Changing a nanobody against ZapA

The target is cell division protein ZapA: MMSNVTLKIGGRQYAVACADGEEEHISELGQLIDDKIASMGPAGAQNESRALLFAALLMADELHEARNNRAKAAATAPPSSGPSLAELAPALEQIAQRIENLATRVENT

The starting binder is a nanobody, numbered sequentially along its chain: QVQLQESGGGLVQPGGSLRLSCAASGSDRPFALMGWYRQPPGKQREWVATITKYGDEFYADSVKGRFAISRDNAKNTVYLQMNDLKPEDTAVYYCNAMSFSSDSWGQGTQVTVSS

Modelled complex:
Amino acid sequence: MMSNVTLKIGGRQYAVACADGEEEHISELGQLIDDKIASMGPAGAQNESRALLFAALLMADELHEARNNRAKAAATAPPSSGPSLAELAPALEQIAQRIENLATRVENT
Amino acid sequence: QVQLQESGGGLVQPGGSLRLSCAASGSDRPFALMGWYRQPPGKQREWVATITKYGDEFYADSVKGRFAISRDNAKNTVYLQMNDLKPEDTAVYYCNAMSFSSDSWGQGTQVTVSS
């Protein structure tokens, strides 16, 4: 069964369908996003699409750093190295392209 | 401790140009986002431009086509080239650097556009 949760992010409300029992978790994720947008200061939060994009970029960068740190920890073990920067570069380029496409569609007025 | 130091502000005539710089110290890695905000006299601080560590640039409508943001990740420095300046651009300009876990601001540099 599905439930609806209302998220308040950047001063706007979003209705999100979720599985029953996931309401609190989805609300916590929404609060994390809203907190990050608030941290960018008043001027940065006035355009909804830009605020969401910048919050997503901060979160994606943190995820990328966390993956690199896990790979570094594995590399301190015997010689089975984690992936090189060359192996990661295509994924990073795809992420950057998707973000750039989103930014183009946001076009400030 | 992350510290941001702006430079390049000053007094300029309408139509003129200025280049702002902001160097960040105290971080081993490039910030995910660096950018510029401004506070005009008697108004709230407003966003001007942001650049990602991958080079993607974003601008407020009021400055698009006149201002250019850039960064040098090796020097952990962000720049704002301001062309065709107007009296409405008069403000204190603040540098900002963000990662997921940190949000740092400079002290501000005054830009005054007056005839």

All structures and binding outcomes described here are computed predictions rather than measurements.

The first trial is Tyr54→Glu + Tyr59→Trp, both in the binder's CDR2 loop. Tyr54 only grazes the target's Asp61 and His64, and Tyr59 makes no lasting contact. Predicted binding is likely equal to that of the starting binder, which remains the working design. Trp59 is no more engaged than the tyrosine, while Glu54 brings a negative charge near the target's Asp61. Like charges repel, but this pair may be exposed enough for water to soften the effect.

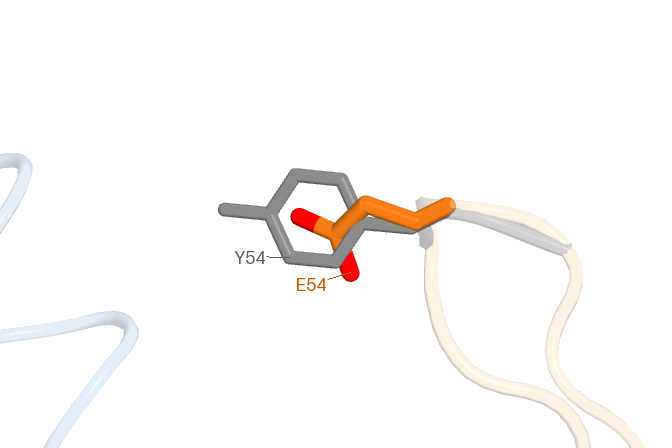
Tyr54→Glu, with the old binder laid onto the new pose and no target residue close enough to draw; close-ups show old side chains in gray, new ones in orange and target residues in blue. The close-ups each come from a single predicted structure, whose polar contacts are dashed; the text follows the consensus of the predictions, so the two can differ.

Trial 2 is Lys53→Arg + Phe100→Leu. Lys53, in CDR2, forms salt bridges with the target's Asp61 and Glu65. Phe100, in CDR3, rests against the target's Lys36, Met59 and Glu62, and its backbone hydrogen-bonds to Lys36. The pair leaves the binder's predicted hold about as it was and is not kept. Arg53 preserves both bridges and lies against Glu65, while Leu100 retains the ring's contacts and adds the target's Leu58. Elsewhere, the binder's Tyr54, Ser99 and Asp103 gain contacts. Each swap conserves charge or hydrophobicity, which may explain the similar result.

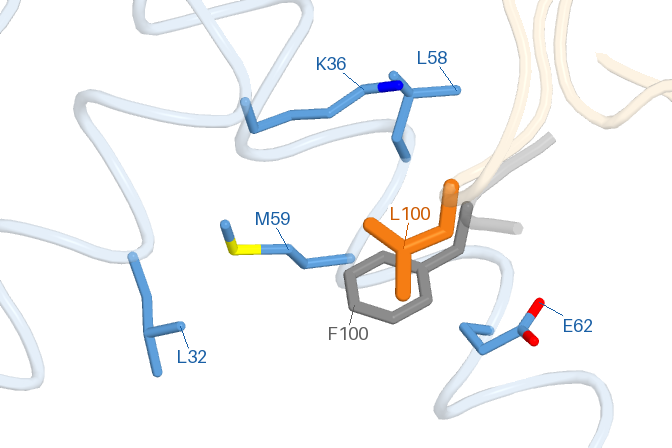
Phe100→Leu beside the target's Leu32, Lys36, Leu58, Met59 and Glu62.

Trial 3, Arg29→Asn, changes a CDR1 residue that forms a salt bridge with the target's Glu65. The prediction makes this a neutral swap for binding, and Arg29 stays. The shorter, uncharged asparagine has no steady partner on the target. The bridge therefore seems to contribute little, perhaps because the binder's Lys53 already pairs with the same glutamate.

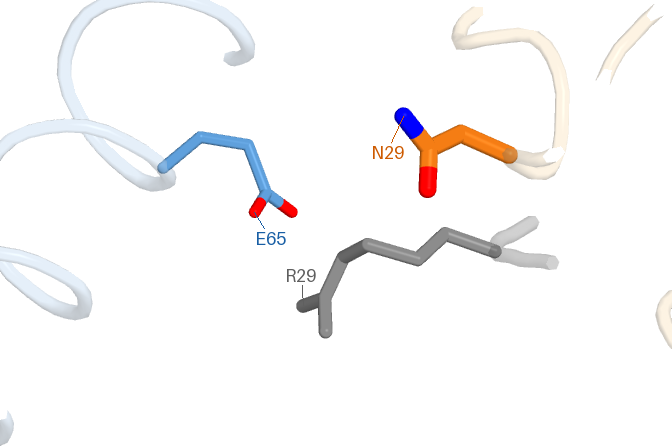
Arg29→Asn near the target's Glu65.

Trial 4 combines Thr50→Ser + Phe58→Gly in CDR2, where Thr50 touches the target's Phe54 and Phe58 leans on its Leu53. With these swaps in place, ZapA is predicted to be engaged worse than by the working design, so both are dropped. The variant has no reliable placement from which to read contacts. Losing a methyl group and a whole ring probably uncovers hydrophobic target surface, though the cost cannot be divided between them.

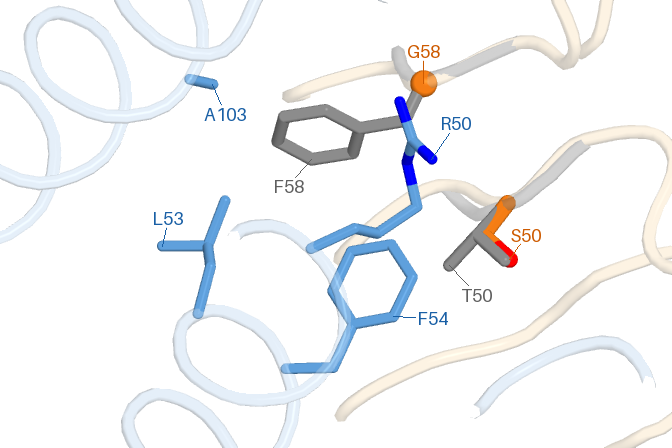
Phe58→Gly and Thr50→Ser, laid onto the earlier pose, with the target's Arg50, Leu53, Phe54 and Ala103.

Trial 5 pairs Leu33→Tyr + Tyr54→Thr. Leu33, in CDR1, nestles against the target's Phe54, Leu57 and Leu58, whereas the binder's Tyr54 merely brushes Asp61 and His64. Predicted binding goes down, and the working design stands. The position of the variant on ZapA is uncertain. A bulky ring bearing a hydroxyl may fit poorly where leucine meets three hydrophobic side chains, but Thr54 could also contribute.

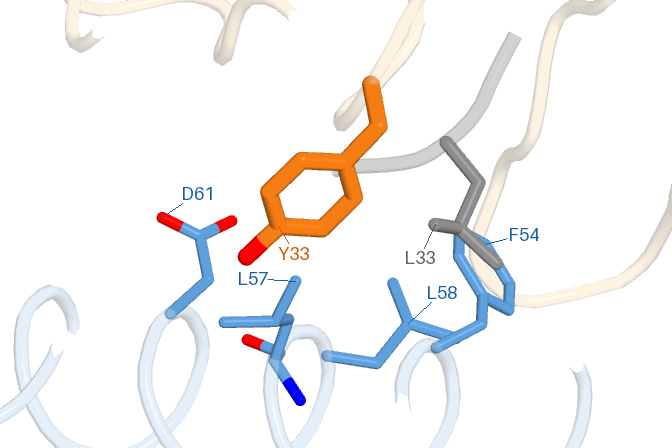
Leu33→Tyr with the target's Phe54, Leu57, Leu58 and Asp61.

Trial 6 is Phe100→Arg alone, replacing the ring that lies along the target's Lys36, Met59 and Glu62. It reads as a predicted loss for binding and is set aside. No trustworthy arrangement of the complex emerges. Although arginine could in principle pair with Glu62, it would also approach the positive Lys36 and give up a flat hydrophobic surface. The site probably values its charged residues for their nonpolar stems.

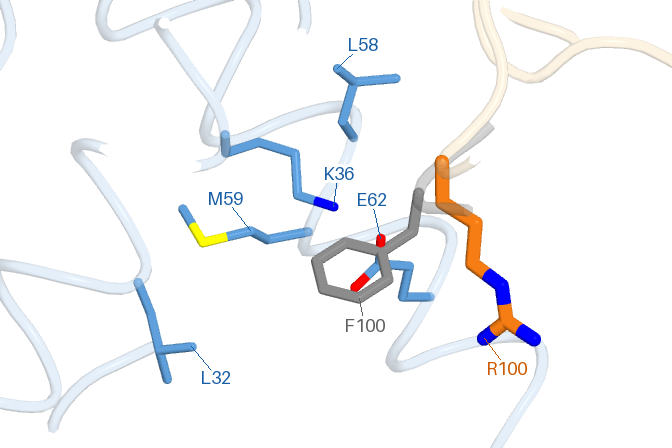
Phe100→Arg among the target's Leu32, Lys36, Leu58, Met59 and Glu62.

Trial 7, Ser99→Glu, alters a CDR3 residue in only slight contact with the target's Lys36 and Leu58. Computed binding is likely on a par with that of the working design, which keeps its serine. Glu99 hydrogen-bonds to Lys36 through the backbone but places its charge near the target's Asp61. The two effects may cancel, or both may be small.

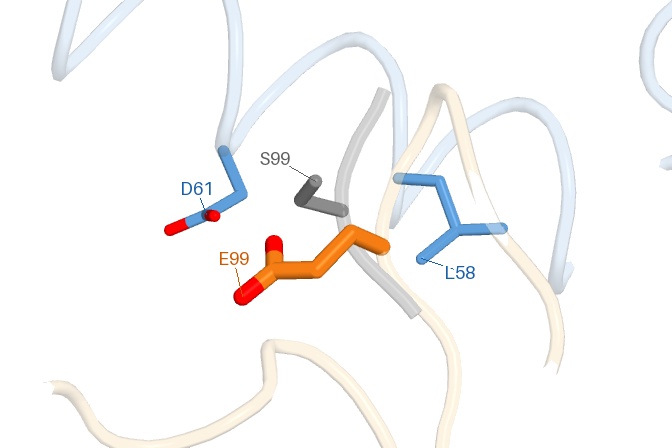
Ser99→Glu near the target's Leu58 and Asp61.

Trial 8 is Leu33→Ile + Phe100→Trp, changing the binder's contacts with the target's Phe54, Leu57 and Leu58 and with its Lys36, Met59 and Glu62, respectively. The modelled grip stays about the same, and neither swap is carried forward. The binder shifts: Trp100 additionally reaches the target's Leu32 and Leu58, while Ile33 loses Leu57. The binder's Arg29 gains a bridge to Asp61 and its Ser99 a backbone bond to Lys36, but its Trp47 leaves Phe54. Gains in one place plausibly offset losses in another.

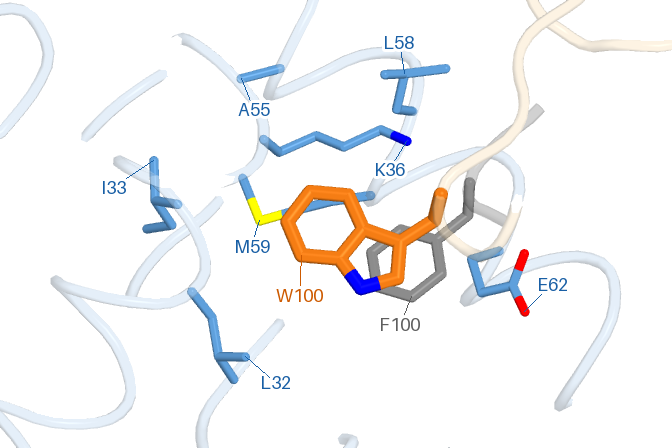
Phe100→Trp with the target's Leu32, Ile33, Lys36, Ala55, Leu58, Met59 and Glu62.

Trial 9, Leu33→Phe + Phe100→Leu, exchanges the same two side chains, the first on the target's Phe54, Leu57 and Leu58 and the second on its Lys36, Met59 and Glu62. This is a predicted downgrade and is not adopted. The complex cannot be modelled with confidence. Since Leu100 was tolerated alongside Arg53, suspicion falls on the bulk of Phe33, although this pairing does not isolate it.

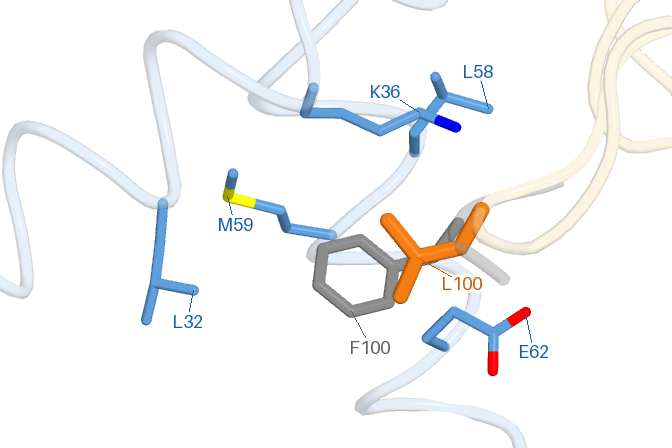
Phe100→Leu with the target's Leu32, Lys36, Leu58, Met59 and Glu62.

Trial 10 is Leu33→Tyr + Asp56→His. Leu33 covers the target's Phe54, Leu57 and Leu58, while Asp56, in CDR2, has no regular partner. The variant is expected to engage ZapA less well, leaving the working design unchanged. Its pose is unresolved. Every variant with an aromatic residue at binder position 33 has now fared worse, which suggests limited room there, though each carried a second swap.

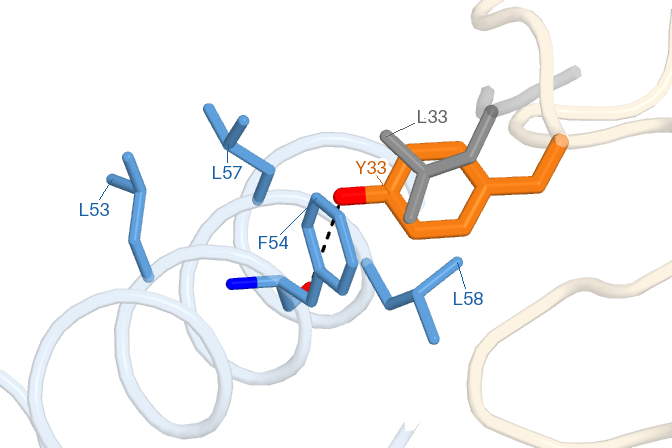
Leu33→Tyr beside the target's Leu53, Phe54, Leu57 and Leu58.

Trial 11 makes the single swap Asp56→Thr, at that CDR2 position without steady target contact. Predicted binding goes up, and the variant becomes the working design. Thr56 makes no lasting contact either, but the binder's Met98 now touches the target's Ala43, and its Asp103 meets Met40. The swap may act indirectly through the loop's shape or charge; its own contacts do not explain the gain.

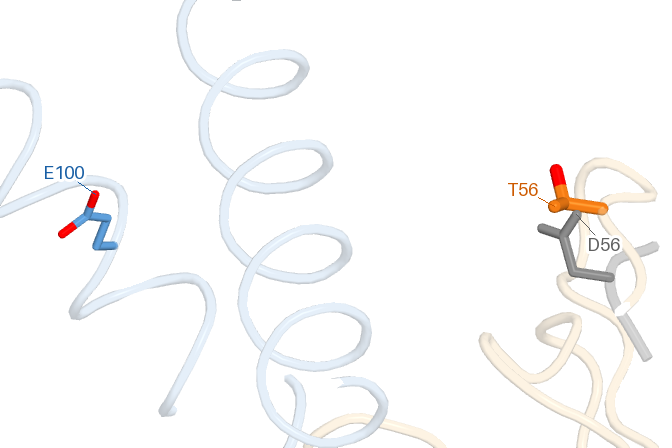
Asp56→Thr with the target's Glu100.

Trial 12 adds Lys53→Arg + Asp103→Gly. Lys53 bridges to the target's Asp61 and Glu65, and Asp103, in CDR3, rests on its Met40. The model counts the pair as a gain for binding, and both join the working design. In a shifted pose, Arg53 bridges to Asp61 and lies against Glu65, while Gly103 is out of contact. The binder's Met98 trades the target's Ala43 for Ser39, and its Trp105 leaves Pro42. Removing a charge beside a methionine may help, as may arginine's broader charged group, but neither swap can be credited alone.

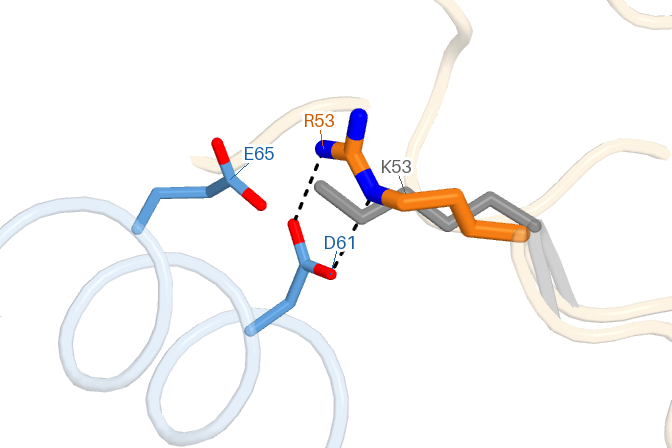
Lys53→Arg with the target's Asp61 and Glu65, the old binder laid onto the new pose.

Trial 13 is Asp28→Thr in CDR1 + Thr56→Val in CDR2, where neither original residue consistently touches ZapA. Predicted binding is likely worse than that of the working design, so Asp28 and Thr56 remain. The replacements also stay clear of the target, and contacts offer no explanation. Valine has threonine's shape without its hydroxyl, but the accompanying swap prevents any conclusion about that group.

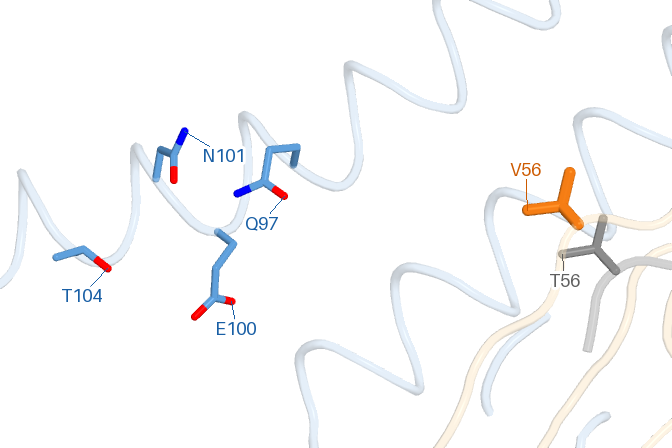
Thr56→Val with the target's Gln97, Glu100, Asn101 and Thr104.

Trial 14 combines Thr56→Pro + Phe100→Asp. Thr56 has no steady partner, whereas Phe100 sits on the target's Lys36, Met59 and Glu62. The pair leaves the predicted hold far looser and is discarded. No dependable pose is found. Aspartate would replace the ring with a short, negative side chain near Glu62, and proline could distort CDR2; either or both may be responsible.

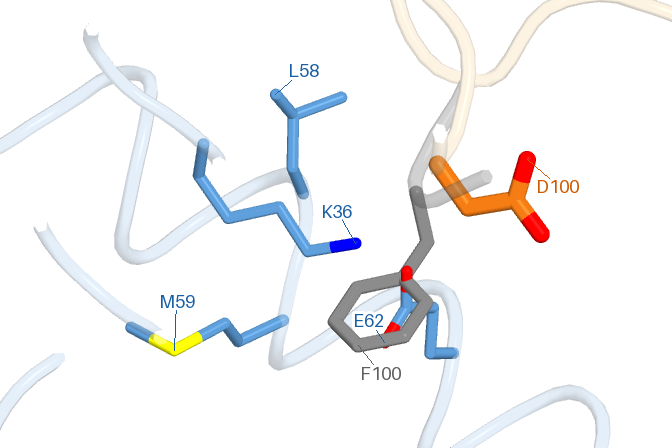
Phe100→Asp among the target's Lys36, Leu58, Met59 and Glu62.

Trial 15 is Pro30→Ile in CDR1 + Ser102→Gly in CDR3, two positions without stable contact with ZapA. Together they are a predicted upgrade to binding, and both enter the working design. Neither new residue engages the target, so contacts do not account for the result. Removing a proline and adding a glycine both free the backbone, which might let neighbouring binder residues such as Leu33 and Phe100 settle better.

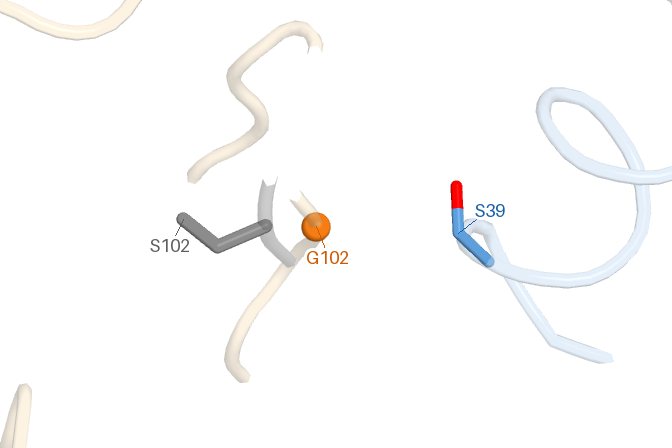
Ser102→Gly near the target's Ser39.

Trial 16 is Phe100→Ile, at the ring that contacts the target's Lys36, Met59 and Glu62. With isoleucine in place, the target is predicted to be engaged less well, and phenylalanine stays. Ile100 keeps all three partners and the backbone hydrogen bond to Lys36, so no lost contact explains the decline. A smaller, branched side chain may simply cover the same residues less fully.

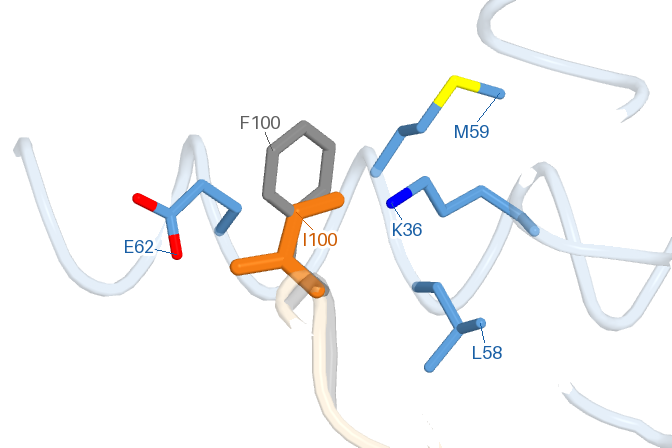
Phe100→Ile with the target's Lys36, Leu58, Met59 and Glu62, the old binder laid onto the new pose.

Trial 17 is Phe100→Leu on its own, again replacing the ring on the target's Lys36, Met59 and Glu62. Computed binding falls, and the working design is retained. Leu100 keeps the backbone bond and touches Lys36 and Glu62 but misses Met59, while the binder's Leu33 loses the target's Leu57. In trial 2, leucine reached Met59 and the variant held level, so its adequacy seems to depend on the rest of the binder.

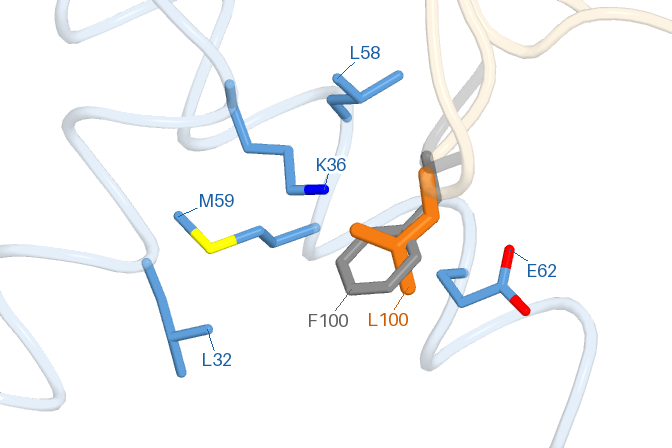
Phe100→Leu alongside the target's Leu32, Lys36, Leu58, Met59 and Glu62.

The best design overall comes from trial 15 and carries Pro30→Ile + Lys53→Arg + Asp56→Thr + Ser102→Gly + Asp103→Gly. It is predicted to bind far better than the starting nanobody, with moderate confidence in the modelled interface.

Its sequence is: QVQLQESGGGLVQPGGSLRLSCAASGSDRIFALMGWYRQPPGKQREWVATITRYGTEFYADSVKGRFAISRDNAKNTVYLQMNDLKPEDTAVYYCNAMSFSGGSWGQGTQVTVSS

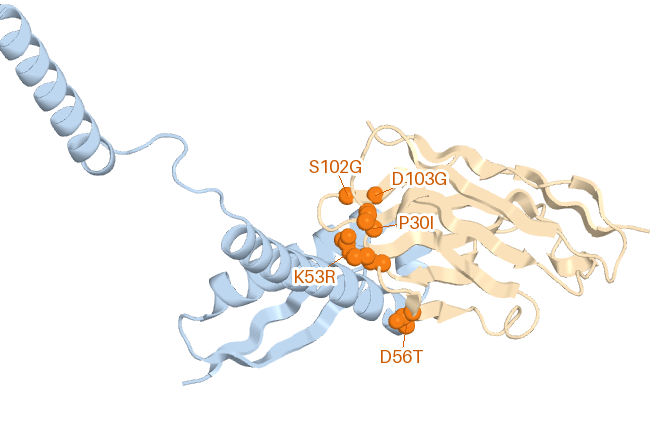
The whole final complex, with the target in pale blue, the binder in pale orange and side chains that differ from the start as orange spheres.

The predictions favor a binder that covers the hydrophobic helical surface around ZapA's Phe54, Leu57 and Leu58. The binder's Leu33, Trp47, Thr50 and Phe58 do this, with Met98 spanning the target's Ser39, Met40 and Leu58, and framework residues Tyr37 and Arg45 meeting its Ala43. Binder position 33 appears to suit a medium aliphatic side chain. Position 100 does best with an aromatic ring across the target's Lys36, Met59 and Glu62: phenylalanine is the best supported, and tryptophan is tolerated together with Ile33.

At the acidic patch, the predictions favor a positive residue at binder position 53. In the best design, Arg53 bridges to both Asp61 and Glu65, and the binder's Tyr54 hydrogen-bonds to His64 and Glu65, while the bridge from Arg29 appears dispensable. Away from direct contact, they favor threonine at binder position 56 and the Ile30, Gly102 and Gly103 of the best design, for reasons that remain uncertain. They argue against a charge or a smaller side chain at binder position 100, against trimming positions 50 and 58 together, and, more tentatively, against an aromatic ring at position 33.